Q: The target is a tetratricopeptide repeat-containing protein from Sporomusaceae: MLTQEEYQQWIADVRENHFPLSEIIVADMNNWRHRSILARALFRVRKYAPAIELFKSIIDVEVNTEEKDCFTLSEVEDKVWCLTELAMCLWKVTRKRKEALSYCREALLFIDRYPNQFNFMDKCEVWSEIQDFIFFTSKKKIRKGKK

The starting nanobody, numbered sequentially like the target, is: QVQLQESGGGLVQAGGSLRLSCAASGGTSSLKNMAWFRQAPGKAREFAAGITLRRGITDYEDSVKGRFTISRDNAKNTMYLQMNSLKPEDTAVYYCAANPVFSFFLIESEDEVDYWGKGTQVTVSS

A: All structures and binding effects here are predicted by computation, not measured.

Q: What does arginine in place of the binder's Val101, in CDR3, do?

A: The mutant ranks worse. Valine rests against the target's Phe133, a nonpolar partner that probably suits a long, charged side chain poorly. No reliable pose emerges, and the starting design remains the current lead.

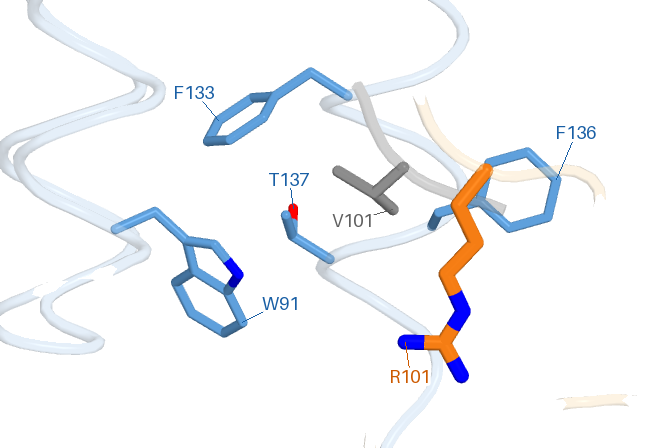
Arginine (orange) in place of Val101 (gray), with target Trp91, Phe133 and Phe136 (blue). These views use one predicted model apiece and draw its polar contacts as dashes; a bond that most other predictions lack is treated as absent in the text.

Q: And methionine in place of Asp111, also in CDR3?

A: Predicted binding is weaker. Asp111 makes a backbone hydrogen bond with target Arg95, but the mutant's placement is uncertain, so the contacts leave the loss unexplained.

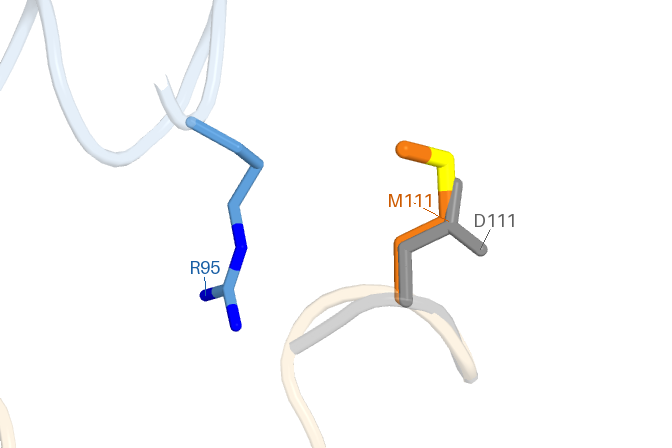
Methionine in place of Asp111, overlaid on the earlier pose beside target Arg95.

Q: What about isoleucine in place of its neighbor Glu112?

A: The calculation disfavors it. Glutamate forms a salt bridge with target Lys92, which isoleucine cannot do. That is the likely cost, though there is no dependable pose to check.

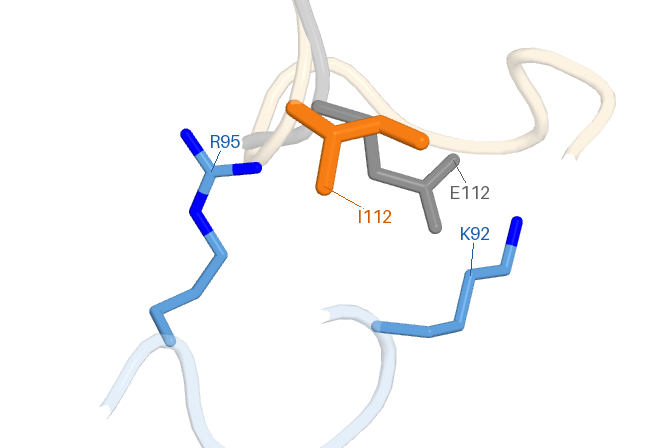
Isoleucine in place of Glu112, overlaid on the earlier pose with target Lys92 and Arg95.

Q: How does tyrosine in place of Phe102 in CDR3 fare?

A: It ranks far better and becomes the current lead. Phenylalanine lies against target Ala87, Met88, Trp91 and Phe133. Tyrosine keeps Met88, meets target Phe43, Trp81, Glu85 and Glu129, and hydrogen-bonds to Glu85. Its hydroxyl plausibly lets the ring settle where nonpolar and acidic surfaces meet.

The whole pose shifts too. Binder Val101 and Phe105 take over contact with target Phe136 from binder Ser30 and Pro100, Phe105 reaches target Phe133, and binder Ser103 loses its backbone hydrogen bond to target Glu129.

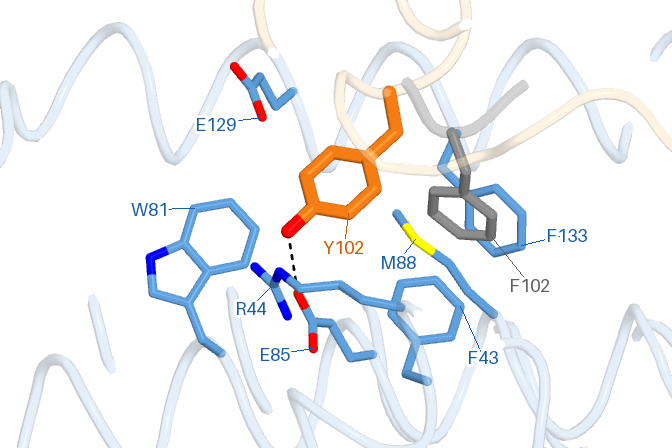
Tyrosine in place of Phe102, with target Phe43, Trp81, Glu85, Met88 and Glu129.

Q: What happens with histidine in place of Phe105 in that loop?

A: Predicted affinity decreases sharply. Phenylalanine nestles among target Met88, Trp91, Lys92, Phe133 and Phe136. The mutant cannot be placed reliably, but histidine is probably too polar for this largely hydrophobic patch.

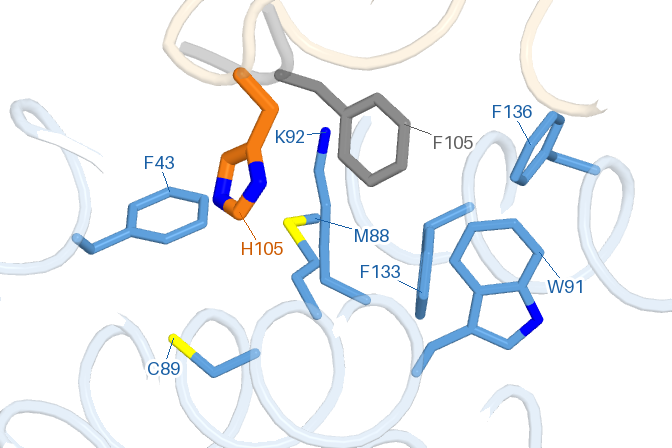
Histidine in place of Phe105, overlaid on the earlier pose among target Met88, Trp91, Lys92 and Phe133.

Q: And tyrosine in place of the binder's Asp111?

A: It is far inferior by the score, with no trustworthy pose. In the current lead, aspartate has a salt bridge to target Arg95 and a backbone hydrogen bond to target Lys140. Tyrosine, like methionine, removes a negative charge that seems to suit these basic surroundings.

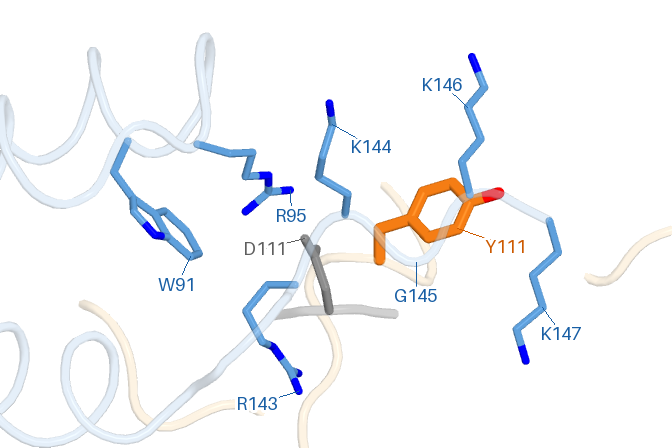
Tyrosine in place of Asp111, with target Trp91, Arg95 and Arg143 through Lys147.

Q: What about glutamate in place of the binder's Val101?

A: This ranks far worse and leaves the pose unresolved. Valine now touches target Phe133 and Phe136. Both charges have fared poorly here, suggesting that these rings prefer a nonpolar neighbor.

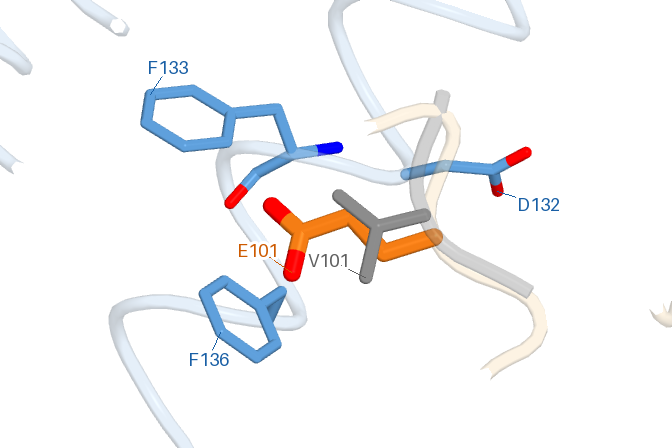
Glutamate in place of Val101, overlaid on the earlier pose with target Asp132, Phe133 and Phe136.

Q: How about serine in place of Glu108 in CDR3?

A: Predicted binding is weaker. Glutamate lies along target Arg46 and Tyr48, hydrogen-bonds to Tyr48 and pairs with the charge of target Lys92. Serine manages only a hydrogen bond to Lys92, presumably lacking the reach and charge, although binder Glu112 gains contact with target Phe136.

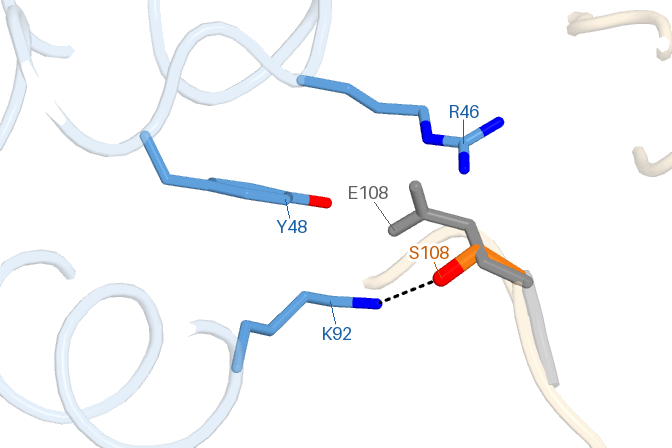
Serine in place of Glu108, with target Arg46, Tyr48 and Lys92.

Q: What does asparagine in place of Pro100 in CDR3 do?

A: Predicted affinity increases, making this the current lead. Either residue only grazes target Asp132, but binder Ser103 gains backbone and side-chain hydrogen bonds to target Glu129. The benefit may be indirect, with the loop adjusting once proline's rigid ring is gone.

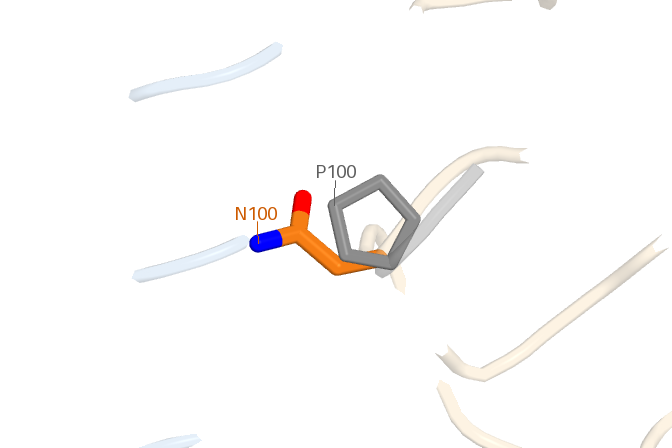
Asparagine in place of Pro100, with no target residue near enough to draw.

Q: And two CDR3 edits together, aspartate in place of Phe104 and lysine in place of Ser109?

A: The calculation strongly favors the pair, and both enter the current lead. Aspartate keeps phenylalanine's contact with target Arg44 and adds a salt bridge. Lysine trades serine's hydrogen bond to target Arg95 for a potentially repulsive meeting of positive charges. Binder Arg55 gains target Phe19, while binder Tyr102 exchanges target Trp81 for Thr84. The salt bridge looks helpful, but neither edit appears alone, so neither can take the credit.

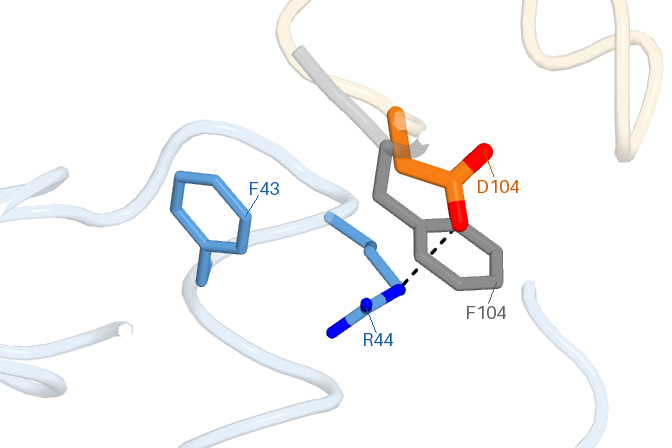
Aspartate in place of Phe104, with target Phe43 and Arg44.

Q: What about tyrosine in place of the binder's Ser103?

A: The mutant is inferior by the score. Tyrosine hydrogen-bonds to target Arg40 and leans on Trp81 and Glu129, but gives up serine's hydrogen bonds to Glu129. Binder Arg55 also leaves target Phe19. These losses apparently outweigh the new contacts, including some made by neighboring binder rings.

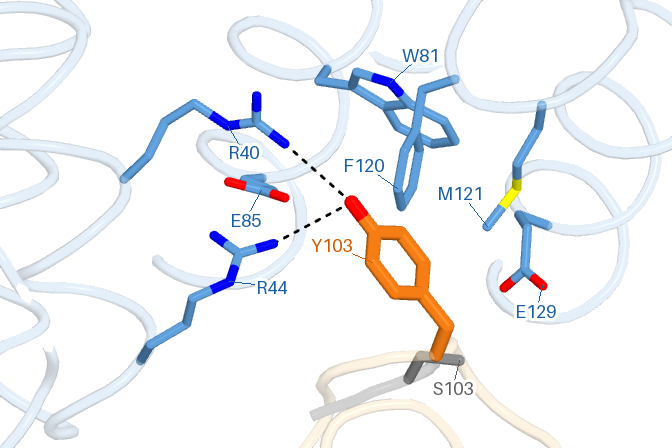
Tyrosine in place of Ser103, with target Arg40, Trp81 and Glu129.

Q: How does the binder fare with leucine in place of Phe105 plus tyrosine in place of Asp111?

A: It ranks worse. Leucine retains target Phe43, Met88 and Lys92 but misses Trp91. Tyrosine touches target Trp91 and Arg95 without aspartate's salt bridge. Binder Val101 loses its backbone hydrogen bond with target Phe133, and binder Asp104 and Glu108 fit less closely against target Arg44 and Arg46, respectively. Either edit could contribute.

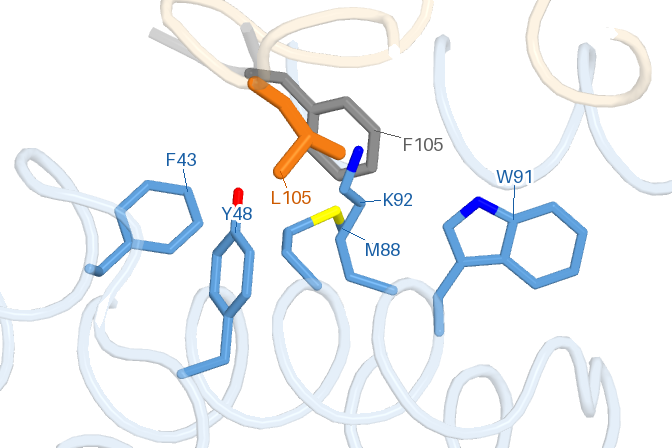
Leucine in place of Phe105, with target Phe43, Met88, Trp91 and Lys92.

Q: In CDR2, what does serine in place of Ile57 do?

A: Predicted binding is much weaker. Isoleucine sits against target Arg44, whereas serine finds no lasting partner, suggesting that nonpolar bulk matters here. Binder Tyr102 also loses target Thr84, though binder Asp111 fits closer against target Arg95.

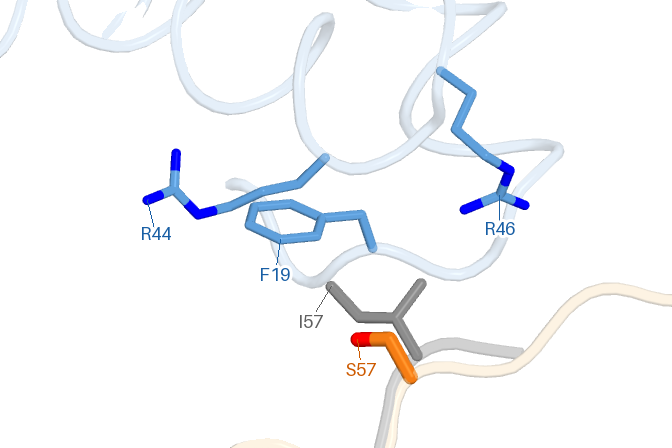
Serine in place of Ile57, with target Phe19, Arg44 and Arg46.

Q: And arginine in place of Leu106 with serine in place of Tyr115, both in CDR3?

A: The pair is heavily disfavored by the calculation. Arginine preserves leucine's contact with target Arg46 and backbone hydrogen bond to target Lys92, but brings positive charge beside Arg46. Serine loses tyrosine's faint touch on target Phe136. Binder Arg54's salt bridge to target Glu125 disappears, as does binder Val101's backbone bond to target Phe133. Repulsion is plausible, but the edits' effects cannot be separated.

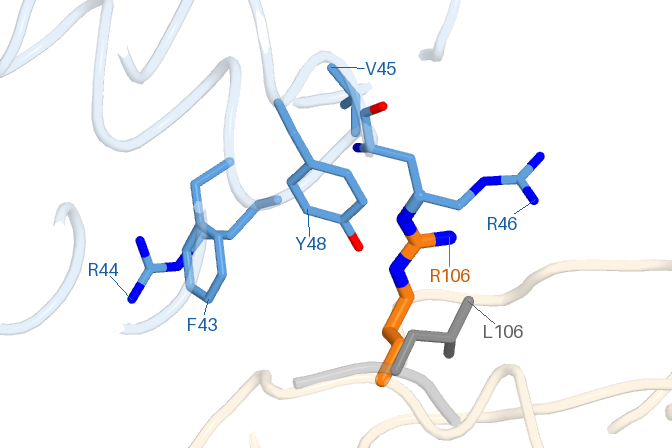
Arginine in place of Leu106, with target Phe43, Arg44, Arg46 and Tyr48.

Q: What about glutamine in place of the binder's Glu112?

A: Predicted affinity decreases greatly, and no convincing pose emerges. Glutamate now forms salt bridges with target Lys92 and Arg95. Glutamine is similar in size but neutral, which points to charge as the need, consistent with the isoleucine mutant.

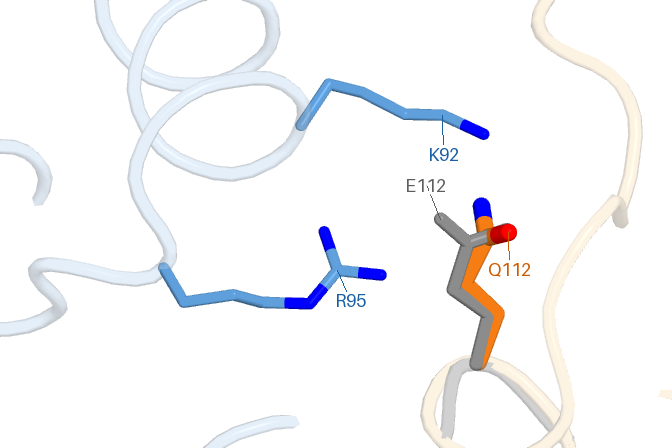
Glutamine in place of Glu112, overlaid on the earlier pose with target Lys92 and Arg95.

Q: And glutamine in place of Asp59 in CDR2?

A: It ranks worse. Glutamine still touches target Arg46 but lacks aspartate's salt bridge. Binder Glu108 picks up a bridge to that arginine, apparently without making up the difference.

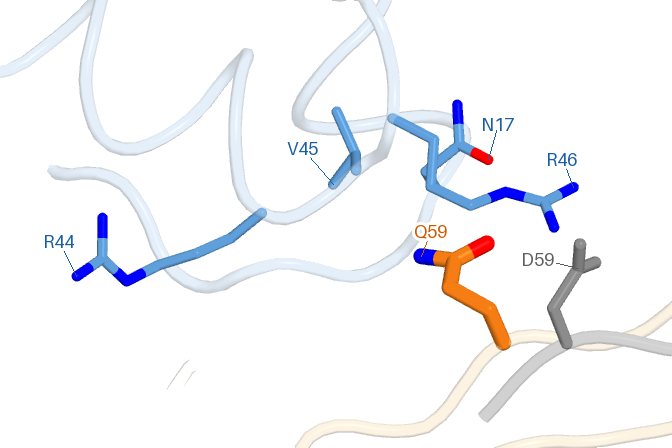
Glutamine in place of Asp59, with target Arg44 and Arg46.

Q: Which design ranks best overall?

A: The one with asparagine in place of Pro100, tyrosine in place of Phe102, aspartate in place of Phe104 and lysine in place of Ser109. It ranks far better than the start, with a confidently predicted interface.

Its sequence is: QVQLQESGGGLVQAGGSLRLSCAASGGTSSLKNMAWFRQAPGKAREFAAGITLRRGITDYEDSVKGRFTISRDNAKNTMYLQMNSLKPEDTAVYYCAANNVYSDFLIEKEDEVDYWGKGTQVTVSS

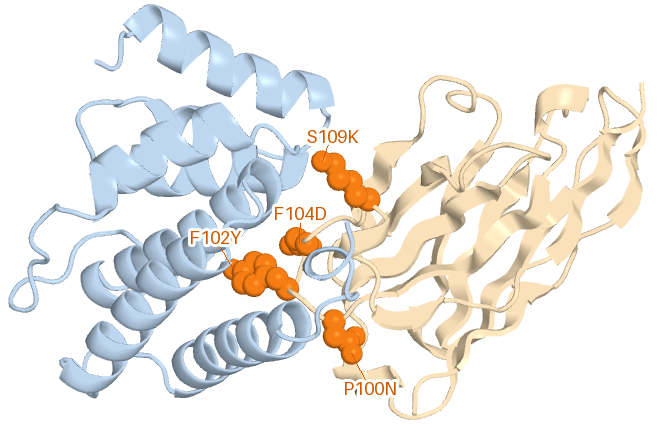
The final complex, with the target pale blue, the binder pale orange and the changed side chains as orange spheres.

Q: What does this target want from a binder?

A: The predictions favor a hydrophobic center bordered by matched charges. On the binder, nonpolar Val101 meets target Phe133, aromatic Phe105 covers target Met88 and Trp91, and Tyr102 combines ring contacts with a hydrogen bond to target Glu85. Small, polar Ser103 bonds to target Glu129, perhaps helped by asparagine at binder position 100.

The target's basic residues favor acidic partners: binder Asp59 for Arg46, Glu108 and Glu112 for Lys92, Asp111 and Glu112 for Arg95, and possibly Asp104 for Arg44, beside the bulk of binder Ile57.

The calculations argue against neutralizing the acids at binder positions 59, 108, 111 and 112, and against charge at 101, a large ring at 103, a polar ring at 105, a small polar residue at 57 and, less certainly, positive charge at 106.